# Shaping a minibinder for TusB, swap by swap

A cysteine sits on one helix of the sulfurtransferase TusB, among tyrosine, phenylalanine and valine side chains, with a cluster of charged residues off to one side. This site on the gammaproteobacterial protein is the target of a 94-residue minibinder.

Target sequence: MILHTVNKPPSHAALSDCLAVMASDDLMLLIEDGVYCLHEVSGDSRVHVLTPDLEARGLWDRLPAELTAVDYAGFVGLCTRVNKIKTWA

Starting binder: SELRELVEELFEDIKEELIEKRDEILEKYPDPEEAKRYAKFKIIKSFKELLNYLLEEYGEDEEAEEEIIELLEDKAIALIEDDEFLNKLFNINN

The predicted pose of the binder on its target:
């Protein structure tokens, strides 16, 4: 089980590259500018979004129901649930 | 315990590294609030590296693994939430 972090907007290849290799039991966390990928992954229950980065960009009211928002404590918790973290920058 | 003492030392090393990298972080993120957010990301990355290392070296059974996870998780969250340290590091006077 891998936690994939995506920190680039949907105009970057990071999201599409991540989705191409991500296993069905892997997790994704959108961080930094990656939170702009909300629309692209709205139907994927594997995807989490970091709340401080949503707040910084004024995106609170755009969080799809299927996506789980996590704070920094939640980010730490995700790290304990996986074997490896992979960064898509 | 020896593990607990080791974890304390490793997290002091993380704090020292953040102090050493302060100017580099502010060069990338001139807004101190952005620098602070980036520092929290660096703490999480270091936490995961330490978690993987300690599980490999000392995670002999499920009980040992649970102790390692709890210790590191508690220390990582405490550091991420240590606004006194982080605000002082980046001169945030809110």
């Amino acid at each position: 089980m891998i936690l994939h972090t995506v920190n680039k907007p949907p105009s970057h290849a990071a999201l599409s590259d991540c989705l191409a290799v991500m296993a069905s039991d892997d997790l994704m966390l959108l961080i930094e500018d990656g939170v702009y990928c909300l629309h692209e992954v709205s139907g994927d229950s594997r995807v989490h979004v970091l709340t401080p980065d949503l707040e910084a960009r004024g995106l609170w009211d755009r969080l799809p129901a299927e996506l789980t928002a996590v704070d920094y404590a939640g980010f730490v918790g995700l790290c304990t649930r996986v074997n490896k973290i992979k960064t898509w920058a | 315990s020896e593990l607990r003492e080791l974890v304390e030392e490793l997290f002091e090393d993380i704090k020292e590294e953040l102090i050493e990298k302060r100017d580099e972080i502010l060069e990338k993120y001139p807004d101190p609030e952005e620098a602070k957010r980036y520092a929290k990301f660096k703490i999480i990355k270091s936490f995961k590296e330490l978690l993987n290392y300690l599980l490999e070296e000392y995670g002999e059974d499920e009980e040992a693994e649970e102790e390692i996870i709890e210790l590191l998780e508690d220390k990582a969250i405490a550091l991420i939430e240590d606004d006194e340290f982080l605000n002082k590091l980046f001169n945030i006077n809110n």

Every structure here, and every gain, loss or tie, is a computed estimate rather than a measurement. The binder meets TusB mainly through its second and third helices. Each mutant swaps one or two binder residues and is compared with the working design, the best so far.

## 1. K48M/L51F

On helix 2, Lys48 hydrogen-bonds to the backbone of TusB's Cys79 and Val82 and lies against its Cys79 and Ile85. Leu51 touches the target's Thr80.

The mutant is predicted to bind far worse, and the model cannot place it reliably. Methionine cannot make lysine's hydrogen bonds and phenylalanine adds bulk, but their effects cannot be separated.

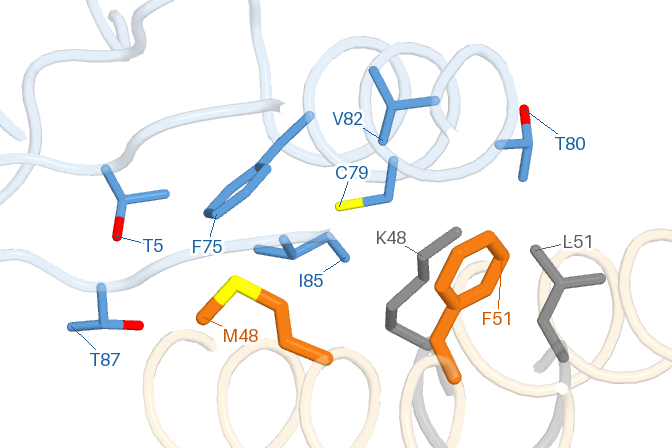
K48M/L51F near TusB's Cys79, Thr80 and Ile85, with old side chains gray, new ones orange and target residues blue. Here and below, any dashes link polar atoms that lie close in one sampled model; a bond that most other predictions lack is treated as absent in the text.

## 2. K45R/A76D

Lys45 hydrogen-bonds to TusB's Thr87, while Ala76, on helix 3, touches the target's own Val76.

Predicted binding is sharply reduced, with no trustworthy complex to inspect. Pressing a charged aspartate against valine is plausibly costly, though the arginine may contribute.

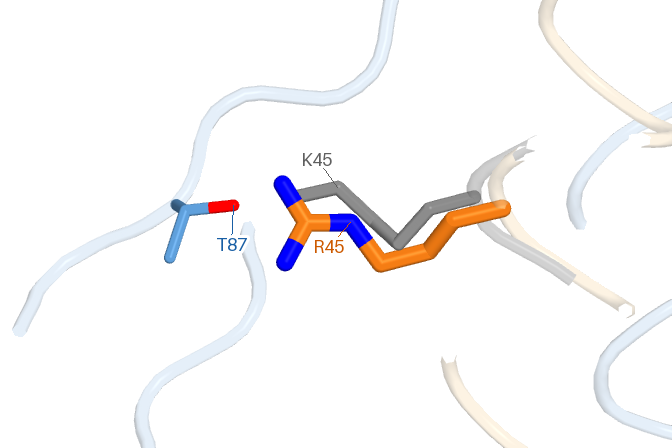
K45R beside TusB's Thr87, with the mutant overlaid on the earlier design's pose.

## 3. K48A

This swap trims away the lysine that bonds to the backbone of TusB's Cys79 and Val82.

It is expected to help greatly, and the mutant becomes the working design. Ala48 loses those bonds but still touches the target's Cys79 and Ile85. Farther off, the binder's Tyr29 and Arg37 now meet TusB's Glu32 and Pro52, and its Glu34 forms a salt bridge with TusB's Arg57. The smaller side chain may let this version of the binder settle differently.

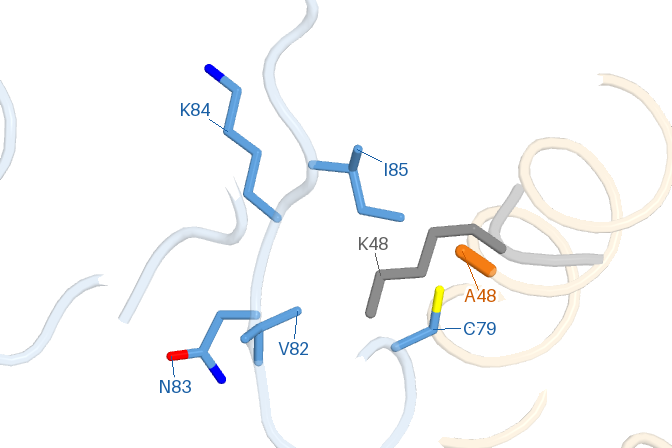
K48A with TusB's Cys79, Val82 and Ile85.

## 4. K40L/F47T

Lys40 rests on TusB's Tyr72, and Phe47 covers the target's Val76, Cys79 and Thr80.

By the model, this mutant is far less likely to bind. Leu40 keeps the tyrosine contact, but Thr47 touches nothing consistently, and the binder's Tyr29 and Glu34 lose their partners. Threonine is probably too small to replace the ring.

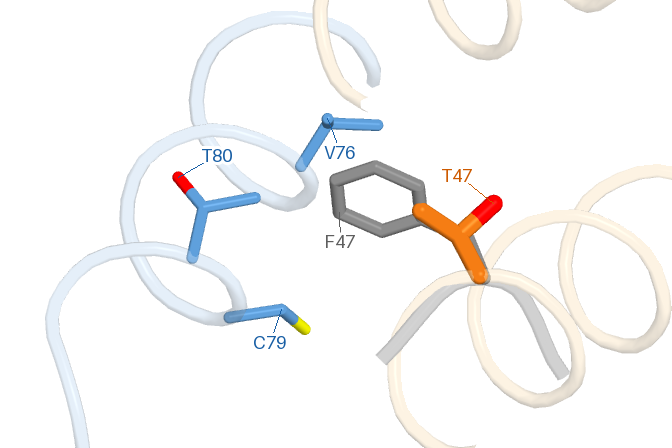
F47T facing TusB's Val76, Cys79 and Thr80.

## 5. E34L/I44L

Glu34 pairs with TusB's Arg57, while Ile44 nestles against the target's Tyr72, Phe75 and Val76.

Together the swaps are expected to hurt badly. Leu34 has no stable contact, and Leu44, branching farther from the backbone than isoleucine, loses the target's Val76. Either the missing salt bridge or the altered shape could be responsible.

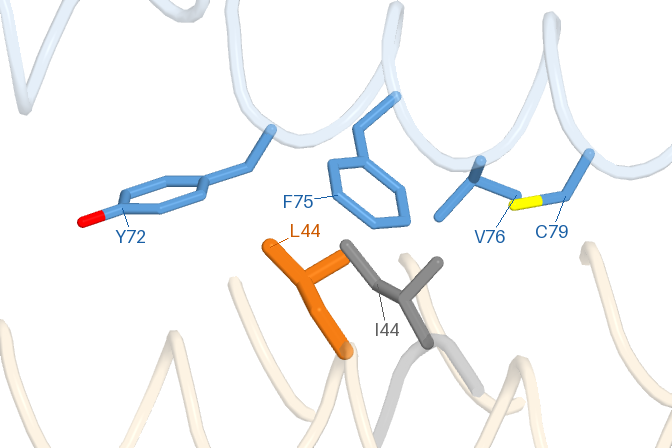
I44L among TusB's Tyr72, Phe75, Val76 and Cys79.

## 6. E34I/R37Q

Both old residues make salt bridges, Glu34 with TusB's Arg57 and Arg37 with its Asp53. Arg37 also leans on the target's Pro52, close to the like-charged Arg57.

Predicted binding falls steeply, and no dependable arrangement emerges. Two neutral replacements probably leave the target's charges without good partners.

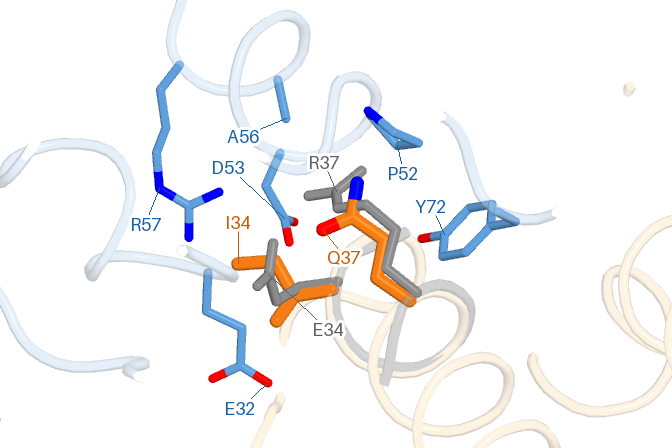
E34I/R37Q near TusB's Pro52, Asp53 and Arg57, superimposed on the earlier design's pose.

## 7. I44Y/F47H

Between them, Ile44 and Phe47 cover TusB's Tyr72, Phe75, Val76, Cys79 and Thr80.

The mutant is predicted to bind much worse, and its position on the target is uncertain. Tyrosine may crowd the space isoleucine fills, while histidine brings polarity to a largely nonpolar surface.

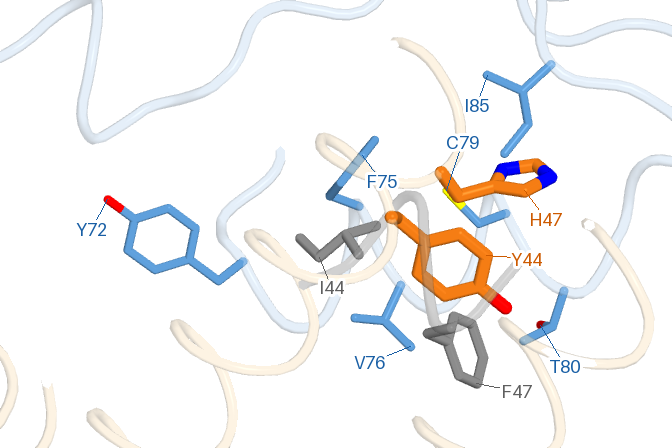
I44Y/F47H against TusB's Tyr72, Phe75, Val76 and Cys79.

## 8. R37L/N52Q

Arg37 contacts TusB's Pro52 and Asp53, and Asn52 hydrogen-bonds to the backbone of the target's Asn83.

The model finds binding far less likely and offers no convincing complex. Leucine cannot form a salt bridge, and the longer glutamine might miss the backbone bond.

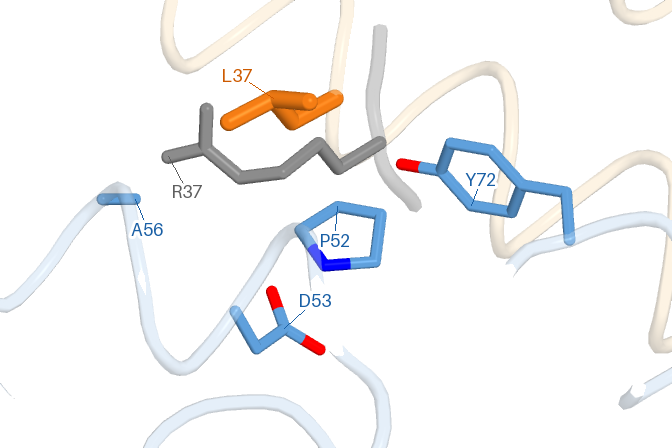
R37L near TusB's Pro52, Asp53, Ala56 and Tyr72.

## 9. D61S/A76V

Asp61 lies in a loop with no lasting target contact. Ala76 now only grazes TusB's Val76.

Predicted binding is improved, and both swaps join the working design. The binder's new Val76 presses against the target's Val76, and its Ile77 regains a contact with TusB's Ala73. Ser61 stays clear of the target, so fuller nonpolar packing is the likelier explanation, though neither swap is tried alone.

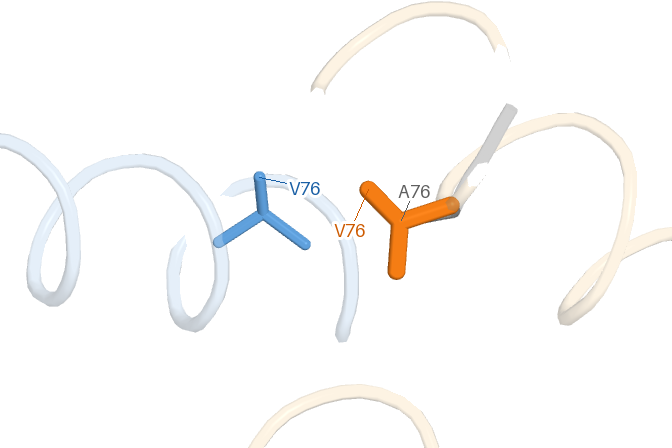
A76V opposite TusB's Val76.

## 10. L3Y

Leu3, on helix 1, has no regular contact with TusB.

Predicted binding is essentially unchanged, so leucine stays. Tyr3 makes no contact either, presumably being too distant to matter.

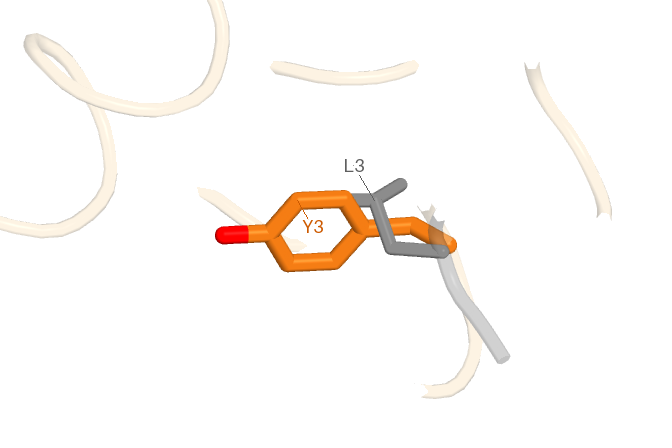
L3Y, with no target residue near enough to draw.

## 11. Y38H/I77L

Tyr38 just brushes TusB's Glu32, and Ile77 sits against the target's Ala73 and Val76.

This mutant is predicted to bind better and becomes the working design. His38 hydrogen-bonds to the target's Glu32, while Leu77 keeps both of isoleucine's partners. The compact histidine ring may position its donor well for the acid, although a better leucine fit could also count.

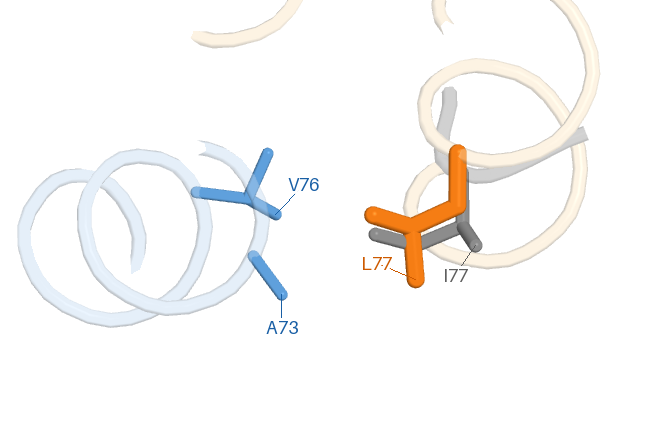
I77L beside TusB's Ala73 and Val76.

## 12. K40I

Lys40 lies along the ring of TusB's Tyr72.

The swap is expected to make little difference and is not kept. Ile40 touches the same ring, suggesting that lysine's hydrocarbon stem, more than its charge, serves here.

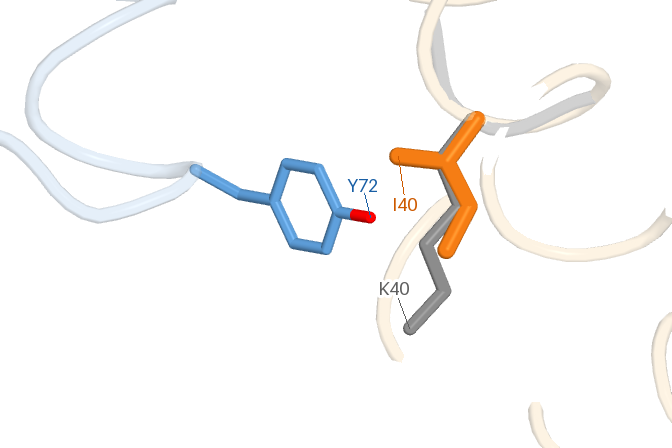
K40I next to TusB's Tyr72.

## 13. A48K

Ala48 touches TusB's Cys79 and Ile85, and this swap restores the original lysine.

Predicted binding holds about level, and alanine stays. Lys48 recovers its backbone bonds to the target's Cys79 and Val82, while the binder's Phe47 loses TusB's Thr80. Alanine's earlier advantage apparently depends on the rest of the binder, in a way the contacts do not explain.

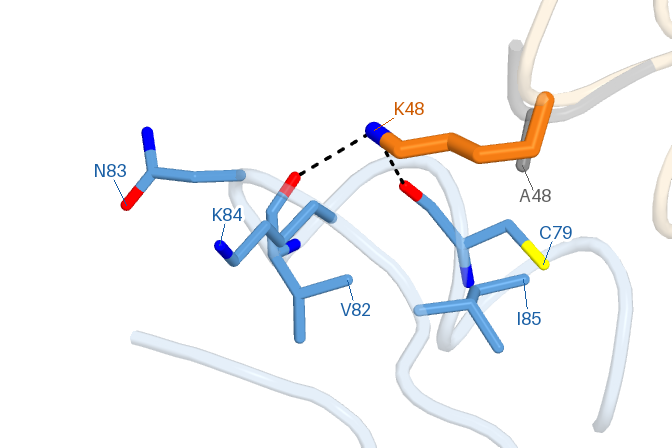
A48K with TusB's Cys79, Val82 and Ile85.

## 14. F47Y

Phe47 spans TusB's Val76, Cys79 and Thr80, and the swap adds a hydroxyl to its ring.

By the model, binding is about as likely as before, so phenylalanine remains. Tyr47 retains the first two contacts and hydrogen-bonds to the target's Thr80. The new bond may merely repay the cost of taking the hydroxyl out of water.

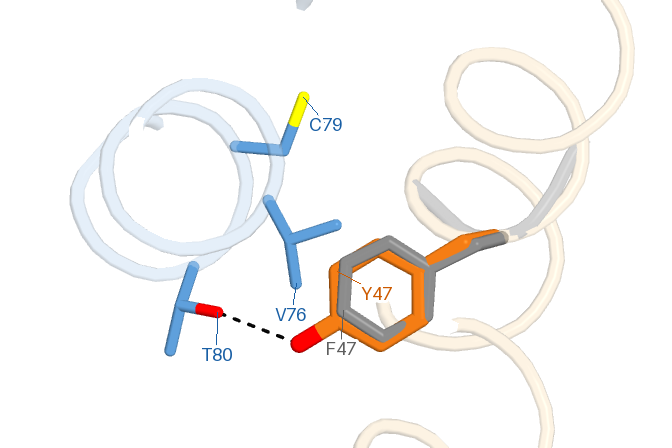
F47Y over TusB's Val76, Cys79 and Thr80.

## 15. I44T

Ile44 fits against TusB's Tyr72, Phe75 and Val76.

The mutant is predicted to bind worse. Thr44 keeps the last two contacts but loses the tyrosine. Threonine branches like isoleucine, yet is probably too short and polar for this spot.

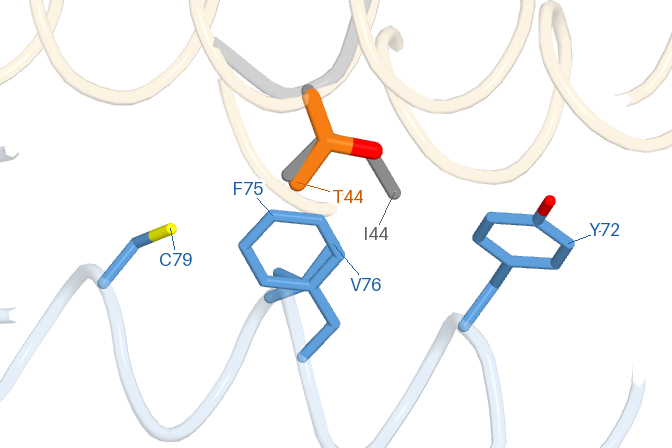
I44T among TusB's Tyr72, Phe75 and Val76.

## 16. E73D

Glu73, on helix 3, rests against TusB's Thr80.

Predicted binding hardly moves, and glutamate is retained. The shorter Asp73 only skims the target's Val76 and Thr80, so the glutamate's contact seems to contribute little.

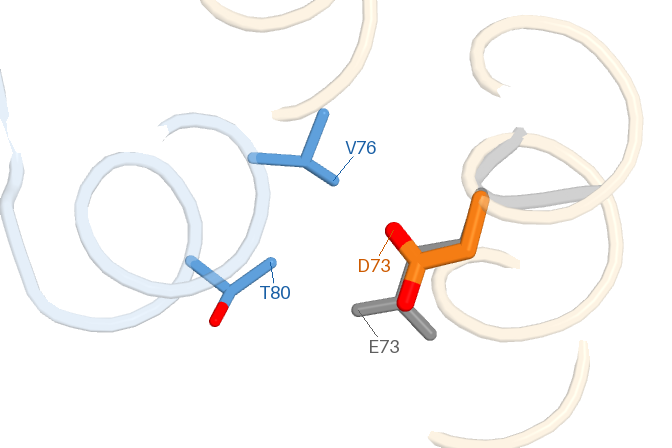
E73D near TusB's Val76 and Thr80.

## 17. E34R/I44L

Glu34 bridges to TusB's Arg57 while sitting near the like-charged Asp53. Ile44 contacts the target's Tyr72, Phe75 and Val76.

Predicted binding is greatly reduced. Arg34 finds a salt bridge with TusB's Asp33 but puts a positive charge beside its Arg57, and Leu44 again misses the target's Val76. Repulsion and poorer packing are both plausible causes.

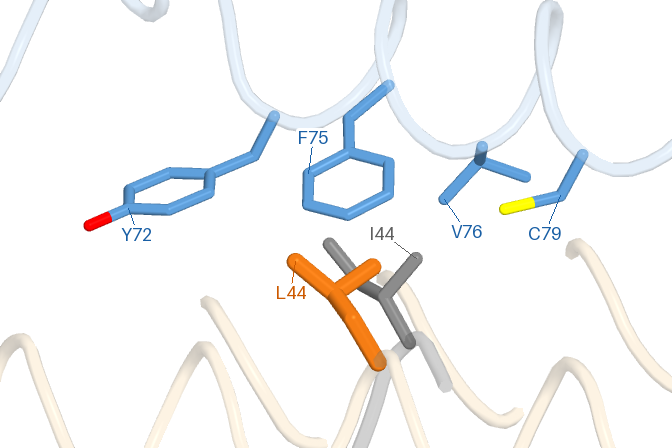
I44L facing TusB's Tyr72, Phe75 and Val76.

## 18. R37V/I69Q

Arg37 lies on TusB's Pro52 and pairs with its Asp53, while Ile69 scarcely reaches the target's Thr80.

The pair is expected to hurt severely. Gln69 does contact that threonine, but Val37 makes only glancing contact with TusB's Asp53 and Tyr72, and the binder's Glu34 loses its salt bridge too. Losing both charge pairs is the likeliest reason.

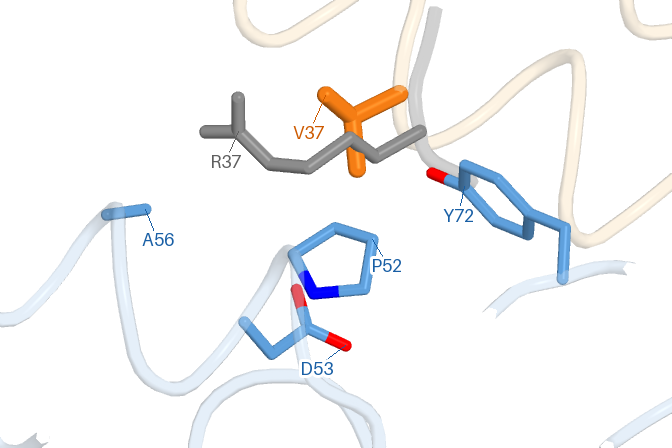
R37V near TusB's Pro52, Asp53 and Tyr72.

## What TusB wants from a binder

The best design comes from mutant 11 and carries Y38H/K48A/D61S/A76V/I77L. It is predicted to bind far better than the starting binder, with a confidently modelled interface.

Final binder: SELRELVEELFEDIKEELIEKRDEILEKYPDPEEAKRHAKFKIIKSFAELLNYLLEEYGESEEAEEEIIELLEDKVLALIEDDEFLNKLFNINN

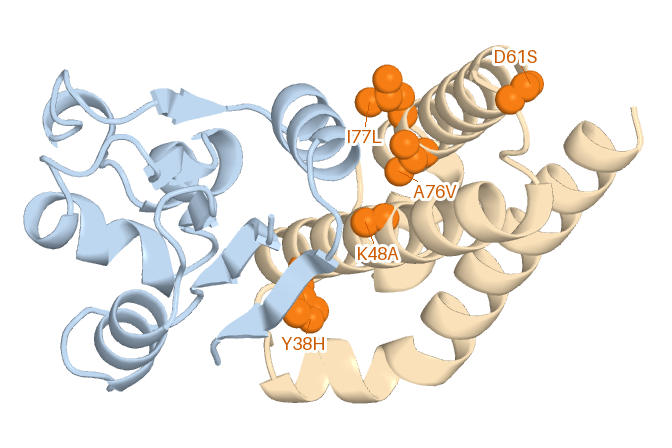
The final complex, with TusB pale blue, the binder pale orange and side chains that differ from the start as orange spheres.

The predictions favor close nonpolar packing on TusB's helix from Tyr72 to Thr80. On the binder, that means isoleucine at 44 and phenylalanine or tyrosine at 47, supported by the untested Phe41 and Ile80. Valine at 76 and leucine at 77 each arrive in an improved double mutant. Position 40 accepts lysine or isoleucine, and 48 takes alanine or, in the final setting, lysine.

At the charged edge, the model favors binder Glu34 opposite TusB's Arg57, Arg37 opposite its Asp53, and His38 bonded to its Glu32. Every mutant that replaces Glu34 or Arg37 fares far worse, though each carries a second swap.

The clearest thing to avoid is a smaller, polar residue such as threonine at binder position 44. Paired swaps also argue against leucine or tyrosine there, threonine or histidine at 47, and an acid facing TusB's Val76.